# Reading a nanobody interface through its mutants

The starting design is a 125-residue nanobody (VHH) modelled against a NUDIX domain-containing protein from Chloroflexota.

Target sequence: MDQGGGRTWDGRPVSPEPPYGATVVVYRRGVGGVEFLVLHRAHEGVGYEGEWAWTPPSGARYPGEPIEECAARELREETGLTLPLERTGYGDERWYVYMAEAEPGDEVRLGEEHDRCEWVGAEEAIRRCLPEQVSAPLRSVARDLEVDGC

Starting nanobody: EVQLVESGGGLVQPGGSLRLSCAASGVTSGLLVAGWFRQAPGKGREFVATHTRFGSSVRTNYADSVKGRFTISRDNAGNSVYLQMNSLRAEDTAVYYCLFGPLYFGVWTEEDAYWGQGTQVTVSS

The predicted pose of the binder on its target:
């Protein structure tokens, strides 16, 4: 009997059953169009711009934690935001993708894992967030919002 | 398809040392985690150590029971992983399995890893 287990890159336990975590694509509507919240991870230093430097809010599910609670918790811990979450059809069995609309007045307050954040347009978010598995959810949600925004 | 070949197991007295080796063949570029688990008779498989590449960083992680005694390392090409085991104790007796696996959003899972067939380590006087 194979009960999959997991760990984060820095060794913390993750739910033994999928999904193993979630991404929350946070967006807002501004005068110039839709912007996405991207967070810069602190652990490589402020000047690092390589793979995994920039991601949307995201994180791993604790053992026994409902995935919806994981998504809300990671959003709150990483950005200070509490927003209604909508599960998308993107991602897969191992990693769920949610989206959430922020208001222009919502203030981001970063947790210790991140040293800065930015609101950027879709093309910049997709270009900056590497590797492809990070940018793919952004691309998909951006495409949906572009169609719906008309 | 990645194939893993373990070596270095054997019989050793308490307080002794062994060095386990695991060589990976096939396409290994993206297997950012390498590590070791072990399974003693009648017990579940337990985590021992990992060597993980994430961004430009390398992190090593150890089970509490082996910290200070075991050291994981990985060669420059990334195709081999090693476990130096010092100050061995009877409770270290187990089959040791190496693994290589990908990361997905900074997470790796046992289900997504490639596993070796295991090498026996026996610590007995």
């Amino acid at each position: 009997m194979d009960q999959g287990g997991g760990r984060t890159w820095d060794g913390r336990p993750v739910s033994p059953e999928p999904p193993y975590g979630a991404t929350v694509v946070v967006y807002r509507r501004g005068v110039g169009g839709v912007e996405f919240l991207v967070l810069h991870r602190a652990h490589e230093g402020v000047g690092y711009e390589g793979e995994w430097a920039w991601t949307p809010p995201s994180g791993a599910r604790y053992p026994g934690e409902p995935i919806e609670e994981c998504a809300a918790r990671e959003l709150r811990e990483e950005t200070g935001l509490t927003l209604p979450l909508e599960r998308t059809g993107y991602g897969d069995e191992r990693w769920y993708v949610y989206m959430a609309e922020a208001e222009p007045g919502d203030e981001v307050r970063l947790g210790e894992e991140h040293d800065r954040c930015e609101w950027v347009g879709a093309e910049e978010a997709i270009r900056r967030c590497l590797p492809e598995q990070v940018s793919a959810p952004l691309r998909s949600v951006a495409r949906d919002l572009e169609v719906d925004g008309c | 398809e990645v194939q893993l070949v373990e070596s270095g197991g054997g019989l050793v007295q308490p307080g002794g040392s062994l060095r386990l080796s695991c060589a990976a063949s096939g396409v290994t570029s993206g297997l950012l985690v390498a590590g070791w688990f072990r399974q003693a008779p009648g017990k579940g498989r337990e985590f021992v150590a990992t060597h993980t590449r994430f961004g430009s960083s390398v992190r090593t992680n150890y089970a509490d029971s082996v910290k200070g005694r075991f050291t994981i390392s990985r060669d420059n090409a990334g195709n081999s992983v090693y476990l130096q085991m010092n100050s061995l104790r009877a409770e270290d007796t187990a089959v040791y399995y190496c693994l290589f696996g990908p990361l997905y959003f900074g997470v790796w899972t046992e289900e997504d890893a490639y596993w070796g067939q295991g090498t026996q380590v026996t610590v007995s006087s």

Numbering is sequential along each chain, without an antibody scheme. All structures and binding effects here are computational predictions, with no experimental measurements behind them.

The binder's CDR2 packs T52, F54 and R59 against target W9, while S56 and S57 hydrogen-bond to target E44. In CDR3, G106, W108 and E110 form backbone hydrogen bonds with target W9, R7 and G5, and Y104, F105 and V107 gather around target W95. Each mutant is built from and compared with the reference, the best design so far.

## 1. Positions 56 and 112

Changing S to F at position 56 and D to G at position 112 is expected to hurt, so neither is kept. In CDR2, F56 gains packing on target Y48 and retains the backbone hydrogen bond to target E44, but loses serine's side-chain bond. In CDR3, glycine gives up the salt bridge to target R94. Either lost polar contact could be responsible.

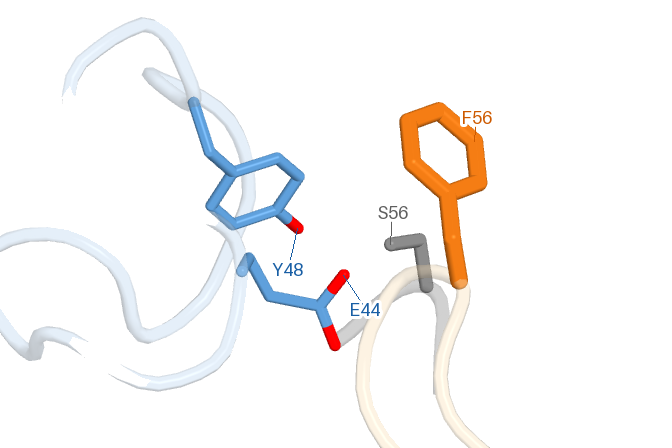
S to F at position 56 near target E44 and Y48, with the old side chain gray, the new one orange and target residues blue. Dashes in these pictures mark polar contacts in a single prediction; some don't hold up in repeat predictions, and the text doesn't count them.

## 2. Positions 56 and 59

With S to T at position 56 and R to F at position 59, the mutant comes out ahead in the prediction and becomes the reference. Threonine keeps both hydrogen bonds to target E44 and adds packing on Y48. F59 still lies against target W9 and now reaches H43. Both additions plausibly contribute.

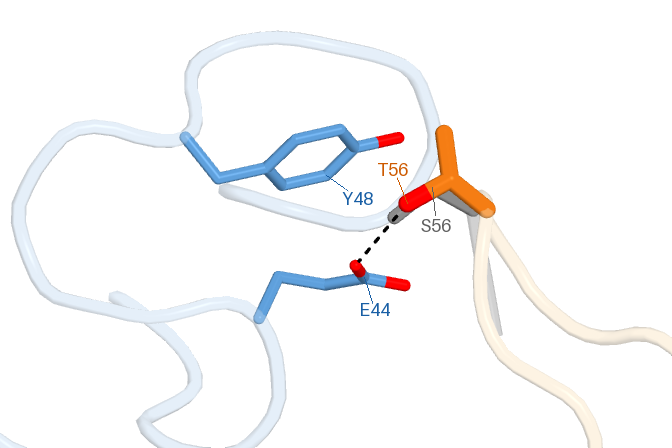
S to T at position 56, with target E44 and Y48.

## 3. Positions 56 and 105

T to N at position 56 and F to M at position 105 give a predicted gain, and both carry forward. N56 trades the side-chain bond to target E44 for a backbone bond to Y48. Flexible M105 preserves the contacts with target W95 and Q133 and also reaches W52. The binder's framework N61 gains a hydrogen bond to the target's W9 backbone. Neither mutation can be credited alone.

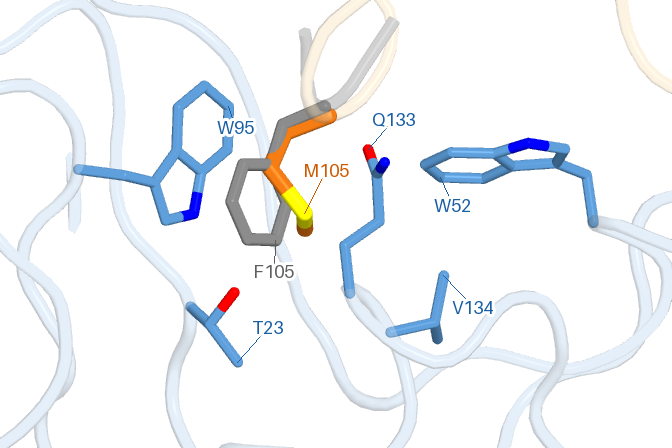
F to M at position 105, with target W52, W95 and Q133.

## 4. Positions 104 and 108

Y to R at position 104 and W to L at position 108 bring a large predicted loss, and the reference stays. Previously, Y104 hydrogen-bonds to target D92 and packs on R94 and W95, while W108 lies along target R7. The mutant cannot be placed reliably on the target, so its contacts are unknown. Losing either aromatic ring, or putting positive charge near target R94, may be the cause.

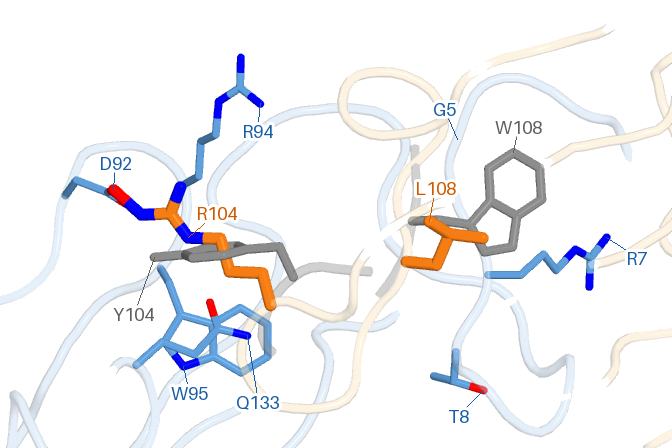
Y to R at position 104 and W to L at position 108, with target R7, D92, R94 and W95.

## 5. Positions 55 and 109

G to R at position 55 with T to P at position 109 makes a far poorer predicted binder, which is discarded. Where glycine only grazes the target, arginine forms a salt bridge with E44 and packs on Y48 and W52, but approaches the like-charged R41. The binder's N56 loses its contacts, suggesting that CDR2 is displaced. P109 packs on target Y20 as threonine does, though it may also contribute to the loss.

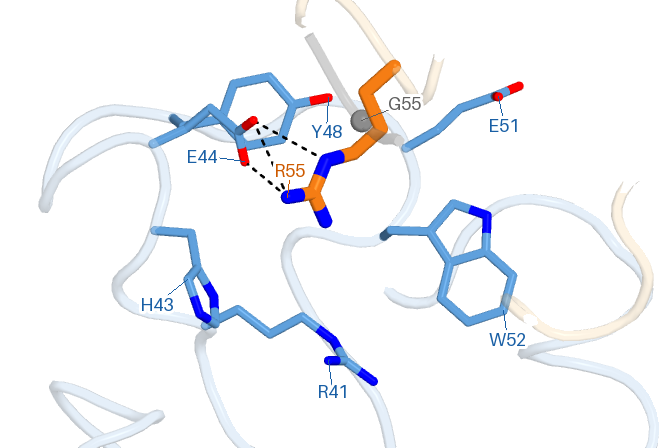
G to R at position 55, with target R41, E44, Y48 and W52.

## 6. Position 59

F to W at position 59 is expected to help and joins the reference. Tryptophan keeps the packing on target W9 and H43 and extends to D10. Its larger ring probably covers this partly aromatic surface more fully.

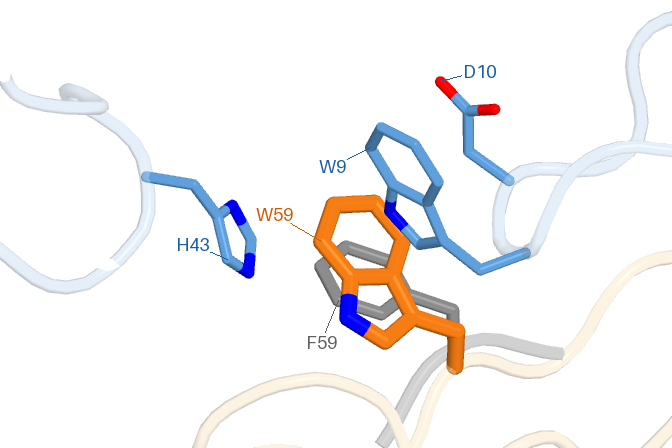
F to W at position 59, with target W9, D10 and H43.

## 7. Position 110

E to Y at position 110 yields a better predicted binder and a new reference. Glutamate contacts target G4 and G5. Tyrosine retains the backbone pairing with G5, packs along G5, G6 and R7, and hydrogen-bonds to R7. A flat ring seems suited to this exposed, glycine-rich stretch. Elsewhere, the binder's R45 and L103 pick up target M1 and W9, respectively, while W59 loses its D10 contact.

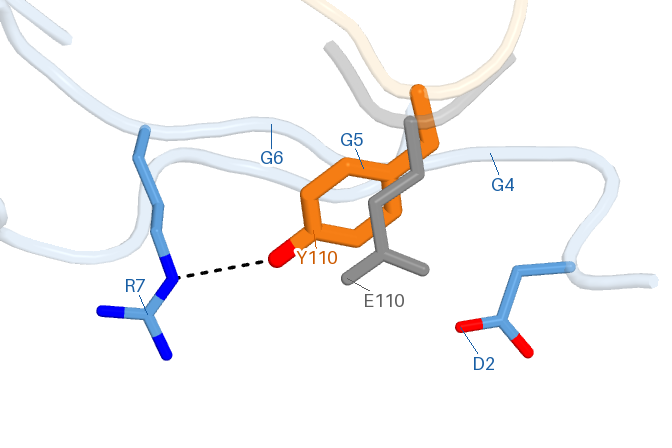
E to Y at position 110, with target G4, G5, G6 and R7.

## 8. Positions 56 and 106

The mutant with N to D at position 56 and G to N at position 106 comes out behind in the prediction and is dropped. D56 forms backbone bonds to target E44 and Y48, but brings negative charge near E44. N106 keeps the backbone pairing with target W9 and adds packing there, while the binder's V107 loses target Y20. Repulsion or crowding could explain the result.

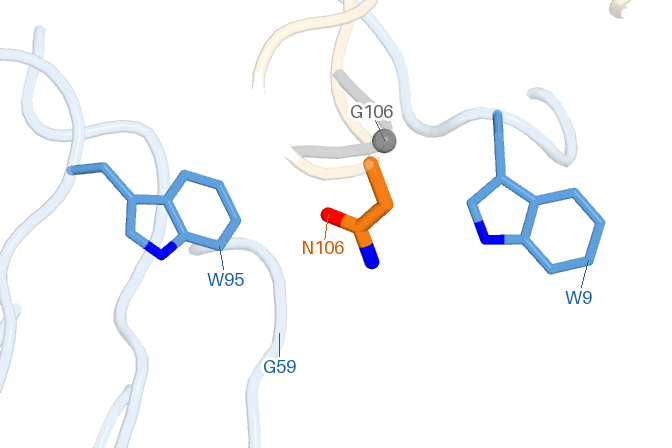
G to N at position 106, with target W9, G59 and W95.

## 9. Positions 54 and 103

Combining F to Y at position 54 with L to I at position 103 is expected to hurt, leaving the reference unchanged. Both residues keep their target partners: W9, R41 and W52 for position 54, and W9 for position 103. However, the binder's S57 and Y104 lose their hydrogen bonds to target E44 and D92. A new salt bridge from binder E111 to target R94 apparently does not compensate.

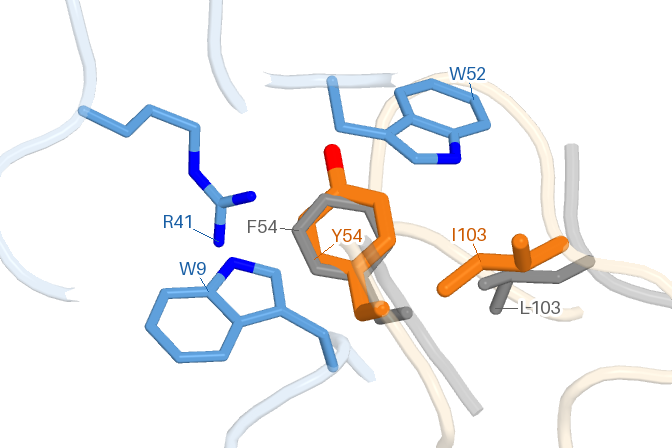
F to Y at position 54 and L to I at position 103, with target W9, R41 and W52.

## 10. Positions 56 and 106

N to I at position 56 and G to M at position 106 produce a predicted loss and are not retained. Isoleucine preserves asparagine's contacts. Methionine keeps the backbone pairing and adds packing on target W9, W52, S58 and W95, but the binder's N61 loses its bond to W9 and V107 loses target Y20. Extra bulk may unsettle CDR3, although the two mutations cannot be separated.

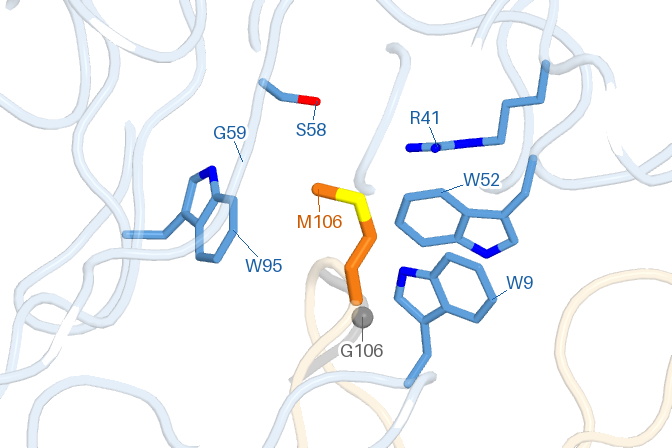
G to M at position 106, with target W9, W52, S58 and W95.

## 11. Position 54

F to I at position 54 falls far behind in the prediction, so phenylalanine stays. Isoleucine still touches target W9 and W52 but no longer reaches R41. Hydrophobicity alone appears insufficient here: a flat ring probably fits better among two tryptophans and an arginine.

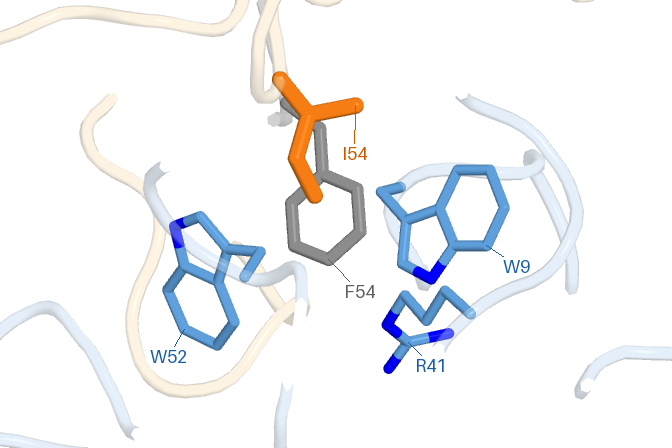
F to I at position 54, with target W9, R41 and W52.

## 12. Position 54

On its own, F to Y at position 54 gives a poorer predicted binder and is set aside. The ring keeps all three partners, yet the binder's S57 loses its backbone bond to target E44 and Y104 its bond to target D92. The added hydroxyl may shift the fit. A loss like mutant 9's therefore needs no change at position 103.

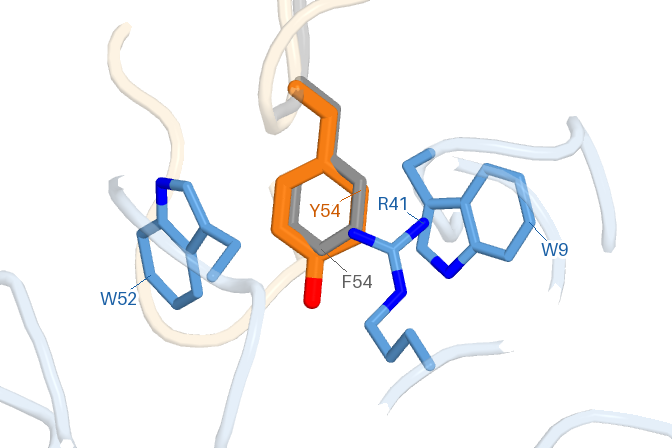
F to Y at position 54, with target W9, R41 and W52.

## 13. Position 110

Y to H at position 110 is a predicted loss, and the reference keeps tyrosine. Histidine packs on target G4 and G5 and hydrogen-bonds to G5, but loses the backbone-to-backbone pairing and the contacts with G6 and R7. The smaller ring seems unable to span this stretch.

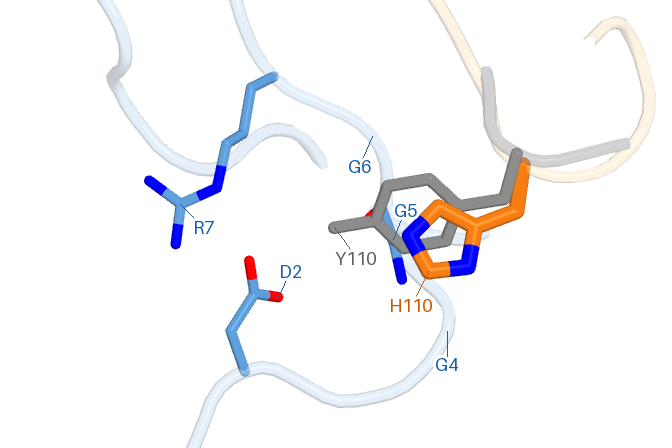
Y to H at position 110, with target G4, G5, G6 and R7.

## 14. Position 55

G to N at position 55 is expected to hurt greatly and is not adopted. Asparagine packs on target W52, but the binder's N56 and S57 both lose their backbone bonds to target E44. As with arginine, adding a side chain disturbs the neighbors, suggesting that this turn needs glycine's small size or backbone freedom.

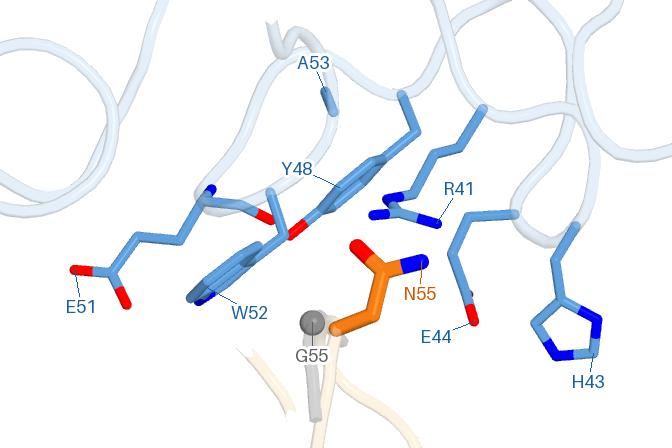
G to N at position 55, with target E44, Y48 and W52.

## 15. Position 107

V to T at position 107 causes a large predicted loss, so valine remains. Valine packs among target V14, Y20 and W95, whereas threonine exchanges Y20 for T8. The two side chains have nearly the same shape, so the likely cost is placing a hydroxyl in a hydrophobic pocket.

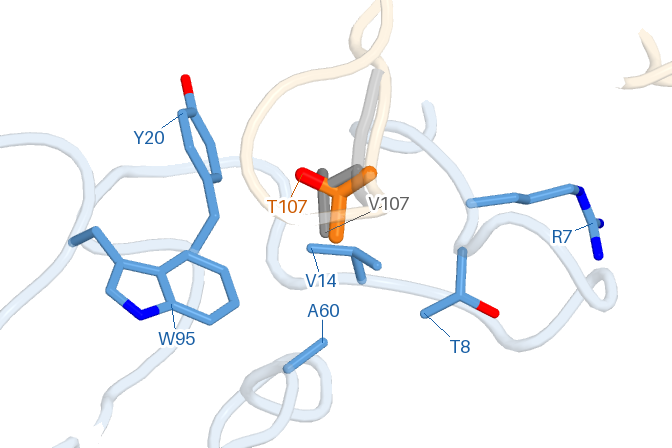
V to T at position 107, with target T8, V14, Y20 and W95.

## 16. Positions 105 and 110

M to V at position 105 together with Y to L at position 110 comes out far behind in the prediction, and neither is kept. Shorter V105 retains target W95 but loses W52 and Q133. L110 packs only on target G4 and G5, without tyrosine's hydrogen bonds. Both losses may matter.

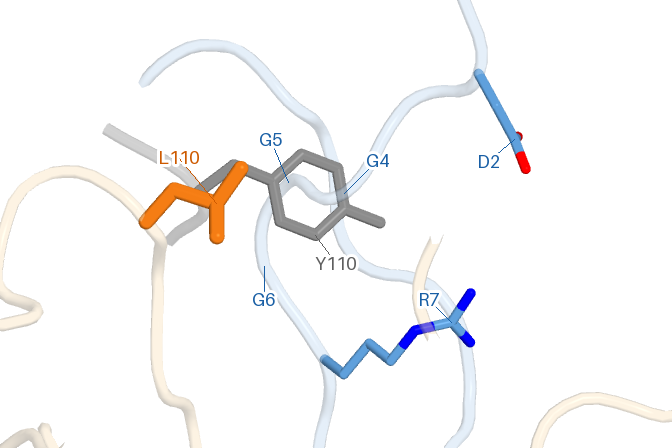
Y to L at position 110, with target G4, G5, G6 and R7.

## The final design

Mutant 7 is the best overall, a far better predicted binder than the start, with a confidently modelled interface. It carries S to N at position 56, R to W at position 59, F to M at position 105 and E to Y at position 110.

Final nanobody: EVQLVESGGGLVQPGGSLRLSCAASGVTSGLLVAGWFRQAPGKGREFVATHTRFGNSVWTNYADSVKGRFTISRDNAGNSVYLQMNSLRAEDTAVYYCLFGPLYMGVWTYEDAYWGQGTQVTVSS

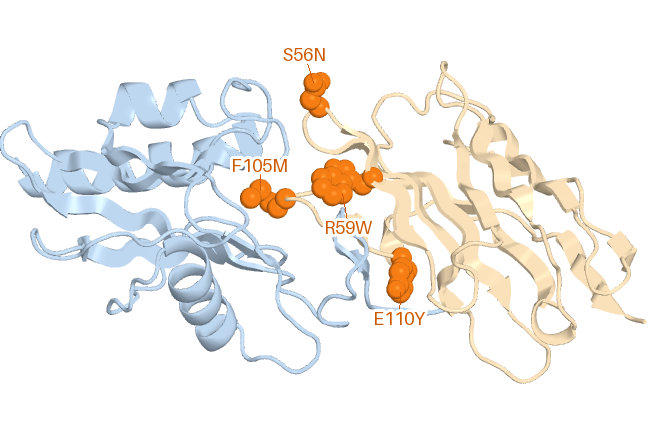
The final complex, with the target pale blue, the binder pale orange and side chains that differ from the start as orange spheres.

## What this target asks of a binder

In CDR2, the predictions favor F54 among target W9, R41 and W52, glycine at position 55, and a broad aromatic, W59, over target W9 and H43. N56 and S57 hold target E44 by hydrogen bonds, though no mutant tests position 56 alone.

In CDR3, they favor backbone pairing with the target's N-terminal stretch, nonpolar V107 in its pocket, and Y110 reaching target R7. Evidence from paired mutations, which is less direct, supports keeping Y104, long and flexible M105, side-chain-free G106, W108 and the D112 salt bridge.

The predictions disfavor a side chain at position 55, a hydroxyl at 54 or 107, and smaller replacements for the rings at 54 and 110. Added contacts appear most useful when they leave the neighboring hydrogen bonds intact.